# Mutating a minibinder against a fluoroquinolone export ATP-binding protein

The target was a fluoroquinolone export ATP-binding protein from Eubacteriales, or possibly one domain of it.

Target sequence: MDSGLKNLKYLASIKQGIGADRIWECMELVGLDPNSRKPVGKYSLGMRQRLGIAQAIMENPEILILDEPMNGLDNHGVEDIRSLLLGLKKEGKTIIIASHSAEDIDILCDAVYEMDAGMIRLVR

Starting binder sequence: MELDKTLQVAFRGSESPGSPDRRAFVAFVELLSKFLEKKGLSFSVFGLEGEPPESDPDYEELAKEFAESISR

In silico complex, binder last:
């Protein structure tokens, strides 16, 4: 497995319209070093999480769906991703997350659905 | 305030893979993705693990309503 930058460039080549500047920007937004030569196979859980989020946002989707996006992140990583998601909110993007963190939900979300025993219901 | 595509929505529950909560979220996202594709809306999914329940129509109506509200 190549570096994070090379990995994203490969995925971007499959999906036209994503330039190198965008990929670089997305790595910085998630707190990864685009110049790092570290192979993805050596990434910690937190680094893999950040790379996956970068991959998800590089396509500039209208809707972003993230399952436990803060898992594996240290405090700086959580802050980086919070800032990223708040920025996307200000741009008019729709964001759906699954999270067990009341703090992240309070900071990021307008509506909350509770999942309990396989049931989904609006609680806020 | 009207529901729009800037809505940030949380699904709160157990973090355990394979739990009923996670299977419910997987089912919801898979159905939502179908409706979003049908409407021509761009979306990305990350972190989704596990398989949905075999069948549960309760999620389908919720997913459809989400997709319709986003496209307004």
């Amino acid at each position: 497995m190549d570096s994070g930058l090379k990995n994203l460039k490969y995925l971007a080549s499959i999906k036209q319209g994503i330039g190198a500047d965008r990929i670089w920007e997305c790595m910085e937004l998630v707190g990864l070093d685009p110049n790092s030569r570290k192979p993805v196979g050596k990434y910690s859980l937190g680094m893999r999480q950040r790379l996956g989020i970068a991959q998800a946002i590089m396509e500039n989707p209208e809707i972003l769906i993230l399952d436990e996006p803060m898992n594996g992140l240290d405090n700086h990583g959580v802050e980086d991703i919070r800032s990223l998601l708040l920025g996307l909110k200000k741009e008019g993007k729709t964001i759906i997350i699954a999270s067990h963190s009341a703090e992240d939900i309070d900071i990021l979300c307008d509506a909350v659905y509770e999942m309990d025993a396989g049931m989904i219901r609006l609680v806020r | 305030m009207e529901l729009d595509k800037t809505l940030q929505v949380a699904f709160r529950g157990s973090e355990s893979p394979g739990s009923p909560d996670r299977r419910a979220f997987v089912a919801f996202v898979e159905l939502l993705s179908k409706f979003l594709e049908k409407k021509g809306l761009s979306f990305s999914v990350f972190g989704l693990e596990g398989e949905p329940p075999e069948s549960d129509p309760d999620y389908e109506e919720l997913a459809k309503e989400f997709a319709e509200s986003i496209s307004r």

All structures and binding effects here are model predictions, and experiments might show something different.

## Trial 1: Leu32→Asp

Leu32→Asp, in the binder's first helix, greatly reduced predicted binding. Leucine had grazed target Ile65 and Ile96, whereas aspartate only brushed Ile96. A carboxylate is costly to shield from water, which probably made it a poor neighbor for these hydrophobic residues. The starting design remained the baseline.

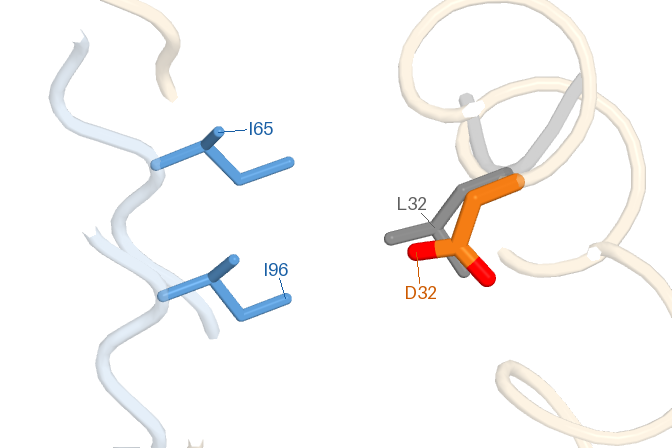
Leu32→Asp beside target Ile65 and Ile96, with the old side chain in gray, the new one in orange and target residues in blue. In every panel, a dashed line is a polar contact in that particular model; a bond that most other predictions lack is treated as absent in the text.

## Trial 2: Glu15→Tyr

Predicted binding improved with the loop mutation Glu15→Tyr. Glutamate had rested on target His100, close to the like charge of Glu68. Tyrosine instead packed against target Glu68, Ala98, Ser99 and Met115, and binder Gly13 gained a backbone hydrogen bond with Ser99. Relief of repulsion and broader packing may both have helped. This design became the baseline.

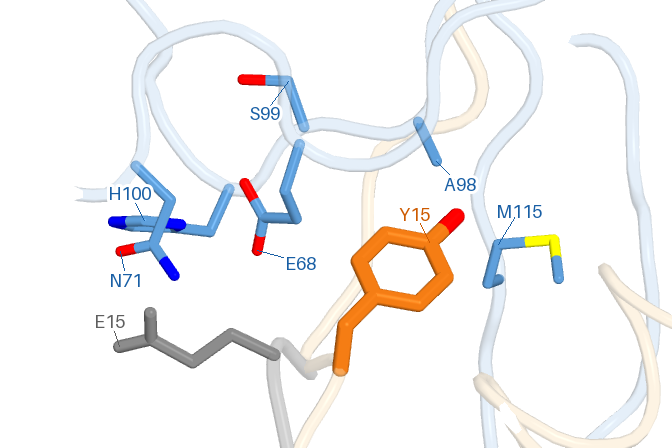
Glu15→Tyr among target Glu68, Ala98, Ser99, His100 and Met115.

## Trial 3: Leu62→Tyr

Leu62→Tyr, in the second helix, was computed to be unfavorable. Leucine had packed against target Tyr113 and Ile120. Tyrosine kept Ile120, hydrogen-bonded to its backbone and reached Met119, but left Tyr113. Binder Arg12 also lost its backbone bond with target Met115, suggesting that the larger ring disturbed the fit nearby.

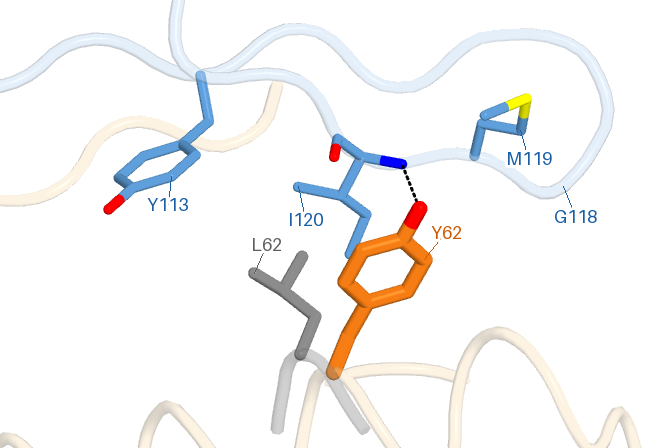
Leu62→Tyr near target Tyr113, Met119 and Ile120.

## Trial 4: Phe11→Gln

Phe11→Gln, in the first strand, was expected to reduce affinity. Phenylalanine had lain against target Ile96, Tyr113, Met115 and Ile120, with backbone hydrogen bonds to Ile97 and Ser99. Glutamine exchanged all of this for contact with target His100, and the binder shifted position. The ring appeared to be a hydrophobic anchor that a polar amide could not replace.

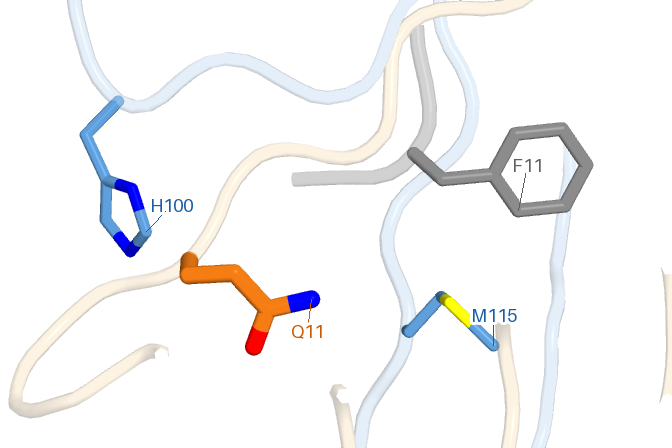
Phe11→Gln near target His100 and Met115, with the old binder laid onto the new pose.

## Trial 5: Leu32→Phe

With Leu32→Phe, predicted binding was reduced. The ring packed against target Ile65 and Ile96, which leucine had only grazed, so the contacts did not explain the loss. Phenylalanine may have been too bulky for the surrounding binder structure.

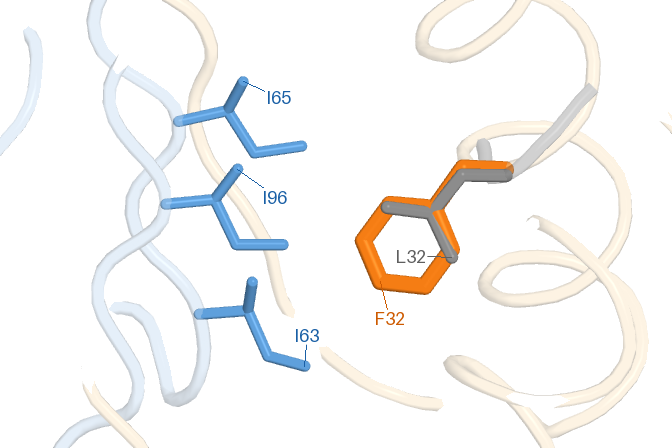
Leu32→Phe beside target Ile63, Ile65 and Ile96.

## Trial 6: Leu48→Met

The loop mutation Leu48→Met was computed to be unfavorable. Methionine settled against target Asp67, which leucine had hardly reached. A nonpolar side chain offers a carboxylate little, but the contacts gave no clear cause for the decline.

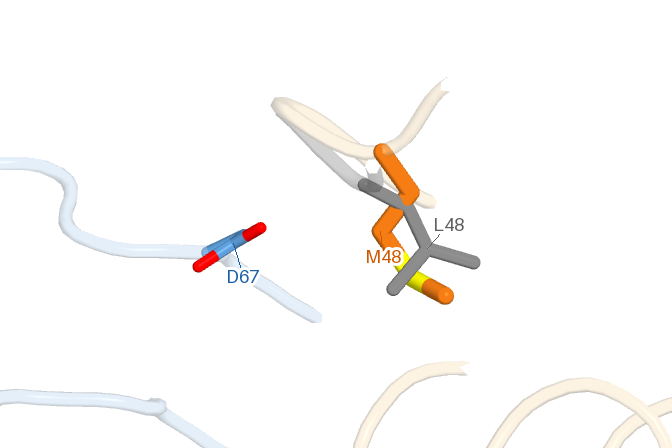
Leu48→Met next to target Asp67.

## Trial 7: Asp58→Glu

Predicted binding fell with Asp58→Glu, also in a loop. Aspartate had made no lasting contact with the target, while the longer glutamate just reached Met119 and Ile120. Neither offered a partner for its charge, and binder Phe66 lost its packing on target Ile96, which may have contributed.

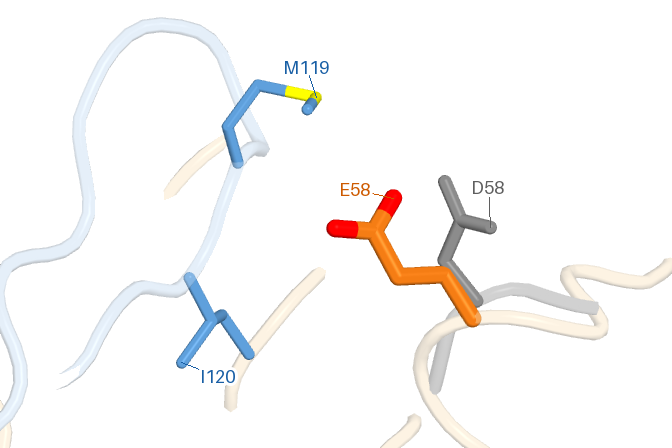
Asp58→Glu near target Met119 and Ile120.

## Trial 8: Phe43→Lys

Phe43→Lys, in the second strand, reduced predicted binding. Both side chains packed against target Ile63. The flexible, charged lysine was presumably a poorer cover for isoleucine than the ring, even though the contact survived.

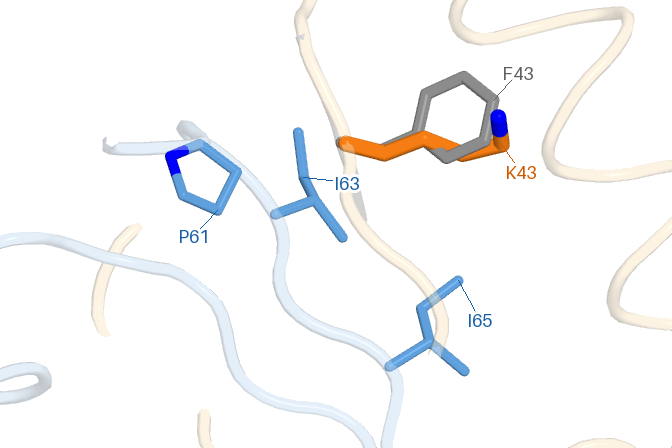
Phe43→Lys beside target Pro61, Ile63 and Ile65.

## Trial 9: Arg22→Tyr

In the first helix, Arg22→Tyr was expected to reduce affinity. Arginine had formed a salt bridge with target Asp67, which tyrosine only skimmed. Binder Tyr15 also lost its packing on target Ala98 and Ser99. This acidic part of the target seemed to prefer a positive partner.

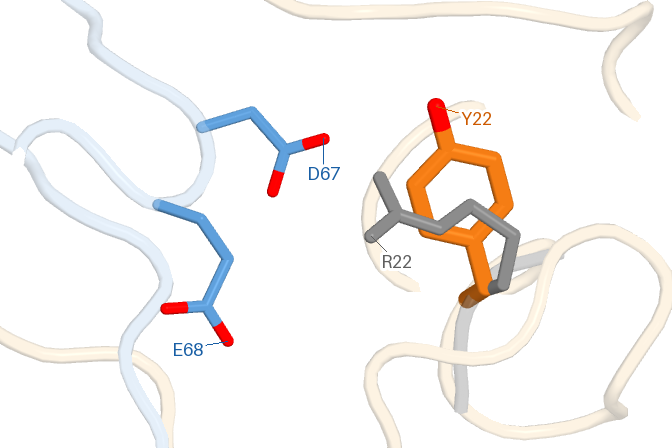
Arg22→Tyr facing target Asp67 and Glu68.

## Trial 10: Leu62→Met

Leu62→Met was computed to be unfavorable. Like tyrosine at this position, methionine kept target Ile120 but lost Tyr113. Leucine's compact, branched shape may have fitted better than either a ring or a flexible chain.

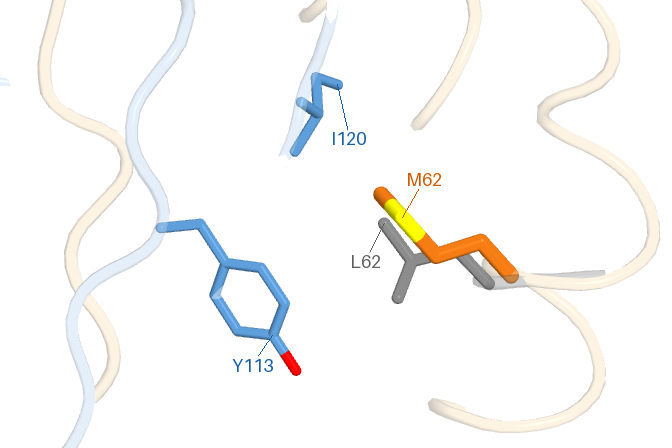
Leu62→Met beside target Tyr113 and Ile120.

## Trial 11: Leu32→Val

Predicted binding was reduced by Leu32→Val. The shorter valine lost even leucine's light contact with target Ile65 and Ile96. With charged, larger and smaller replacements all faring worse, the position appeared to need a hydrophobic residue of about leucine's size, perhaps partly to support the binder's own fold.

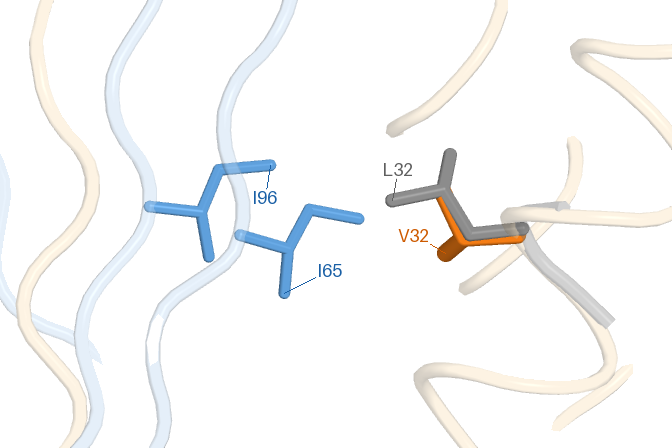
Leu32→Val near target Ile65 and Ile96.

## Trial 12: Gly13→Pro

Gly13→Pro, just beyond the first strand, reduced predicted binding. Proline packed on target Ala98 and Met115 but lost glycine's backbone hydrogen bond with Ser99. Binder Arg12 lost its backbone bond with target Met115 as well. Proline lacks an amide hydrogen and restricts the backbone, so it probably distorted the end of the strand.

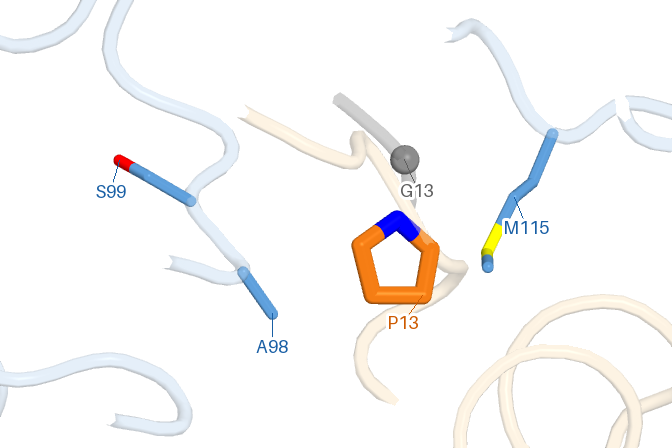
Gly13→Pro among target Ala98, Ser99 and Met115.

## Trial 13: Tyr59→Lys

Tyr59→Lys, in the second helix, left predicted binding essentially unchanged. Like tyrosine, lysine hydrogen-bonded to the backbone of target Gly118 and packed on Ile120. A long side chain ending in a hydrogen-bond donor seemed sufficient here. The baseline kept its tyrosine.

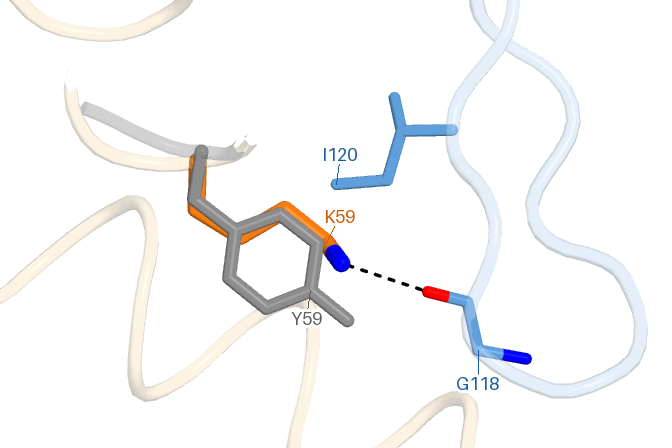
Tyr59→Lys beside target Gly118 and Ile120.

## Trial 14: Ala10→Gln

Ala10→Gln, in the first strand, was computed to be unfavorable. Alanine had nestled against target Ile105, Cys109 and Val112. Glutamine lost this packing, and its backbone partners changed from target Ala111 and Tyr113 to Tyr113 and Met115. The strand appeared to have slipped out of register, probably because the site could not house a long polar side chain.

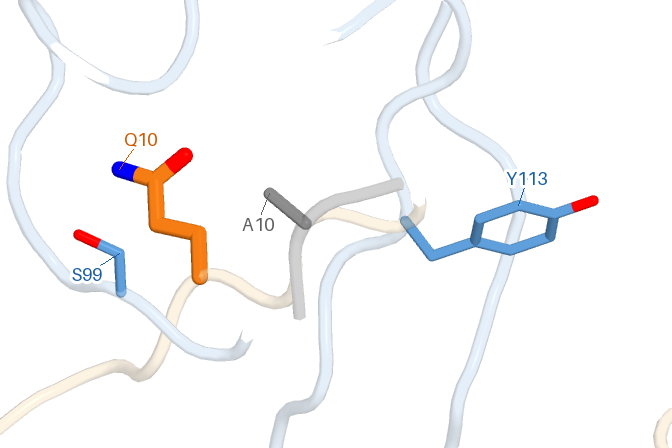
Ala10→Gln near target Ser99 and Tyr113, with the old binder laid onto the new pose.

## Trial 15: Val45→Lys

In the second strand, Val45→Lys was expected to reduce affinity. Lysine retained valine's contact with target Ile65, but binder Gln8 lost its hold on target Lys89, Lys93 and Ile95. As at position 43, a charge beside a target isoleucine seemed a poor substitute for a hydrophobic side chain.

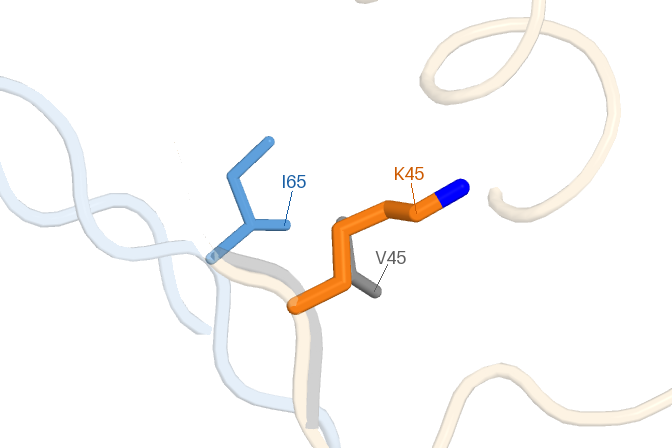
Val45→Lys next to target Ile65.

## Trial 16: Phe46→Ile

Predicted binding stayed about the same with Phe46→Ile, also in the second strand. Isoleucine kept the packing on target Gly52 and Leu66 and traded Gln49 and Ile53 for Ala56 and Leu64. The backbone bonds with target Ile65 and Asp67 persisted, so the site apparently accepted either hydrophobic shape. The baseline retained phenylalanine.

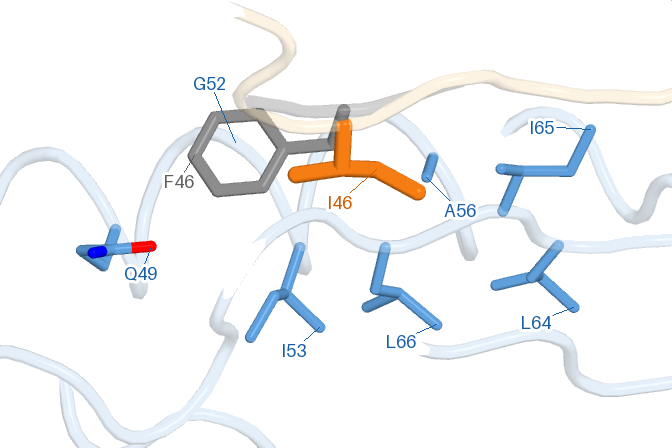
Phe46→Ile among target Gln49, Gly52, Ile53, Ala56, Leu64 and Leu66.

## Trial 17: Gln8→Ile

Gln8→Ile, in the first strand, was expected to enhance affinity. Isoleucine gave up glutamine's hydrogen bond to the backbone of target Lys93 but kept the backbone pairing with Asp110 and Ala111. It still packed on target Lys89, Ile95 and Cys109, and added Leu85, Leu86 and Leu108. Filling this largely hydrophobic pocket with a strand-favoring residue probably outweighed the lost bond. Ile8 joined Tyr15 in the baseline.

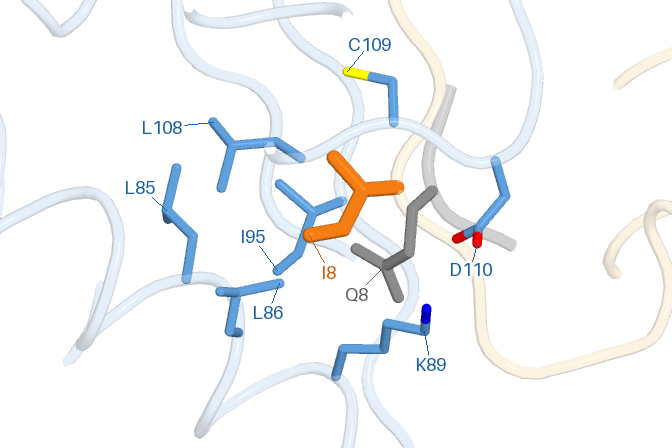
Gln8→Ile among target Leu85, Leu86, Lys89, Ile95, Leu108 and Cys109.

## Trial 18: Ala24→Glu

Ala24→Glu, in the first helix, sharply reduced predicted binding. Glutamate kept alanine's contact with target Gly118 and added a hydrogen bond to its backbone. However, binder Tyr15 lost its packing on target Ser99 and Met115, and binder Ile8 lost target Leu86. A larger, charged residue at this close approach may have unsettled the wider interface, and the mutation was not kept.

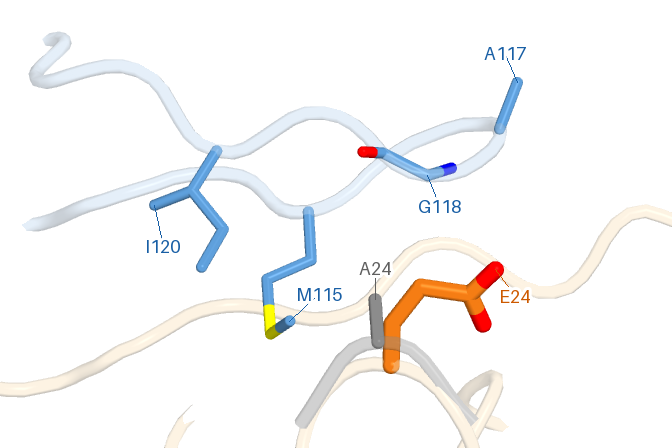
Ala24→Glu near target Met115, Ala117, Gly118 and Ile120.

## The best design

The best design carried Gln8→Ile/Glu15→Tyr. Its predicted binding was greatly improved over the start, and its interface was modelled with confidence.

Final binder sequence: MELDKTLIVAFRGSYSPGSPDRRAFVAFVELLSKFLEKKGLSFSVFGLEGEPPESDPDYEELAKEFAESISR

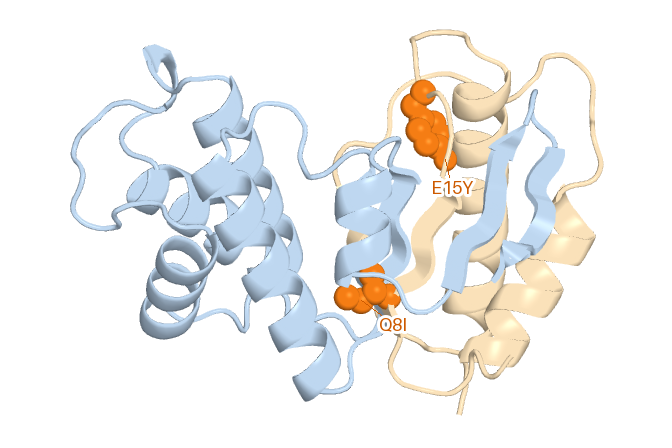
The whole final complex, with the target in pale blue, the binder in pale orange and the side chains at binder positions 8 and 15 as orange spheres.

## What the predictions favored for this target

The modelled interface rested on strand pairing. The binder's first strand paired with target Ile95 to Ser99 on one side and Asp110 to Met115 on the other, while its second strand paired with target Ile63 to Asp67. In the first strand, the predictions favored isoleucine at position 8 for the pocket around target Leu85 and Ile95, a small alanine at 10 and an aromatic anchor at 11. In the second, they favored hydrophobic residues at 43 and 45, with phenylalanine or isoleucine at 46.

Near target Asp67 and Glu68, the preferred binder residues were tyrosine at 15 and arginine at 22. Glycine suited position 13, alanine suited 24, and leucine outperformed every alternative tried at 32, 48 and 62. Position 59 accepted tyrosine or lysine.

The predictions argued against charges beside the target's isoleucines, an acid near Glu68 or pressed against Gly118, long polar residues at binder positions 10 and 11, and proline at 13. Extra contact alone was a poor guide, since several mutations touched more of the target yet reduced predicted binding.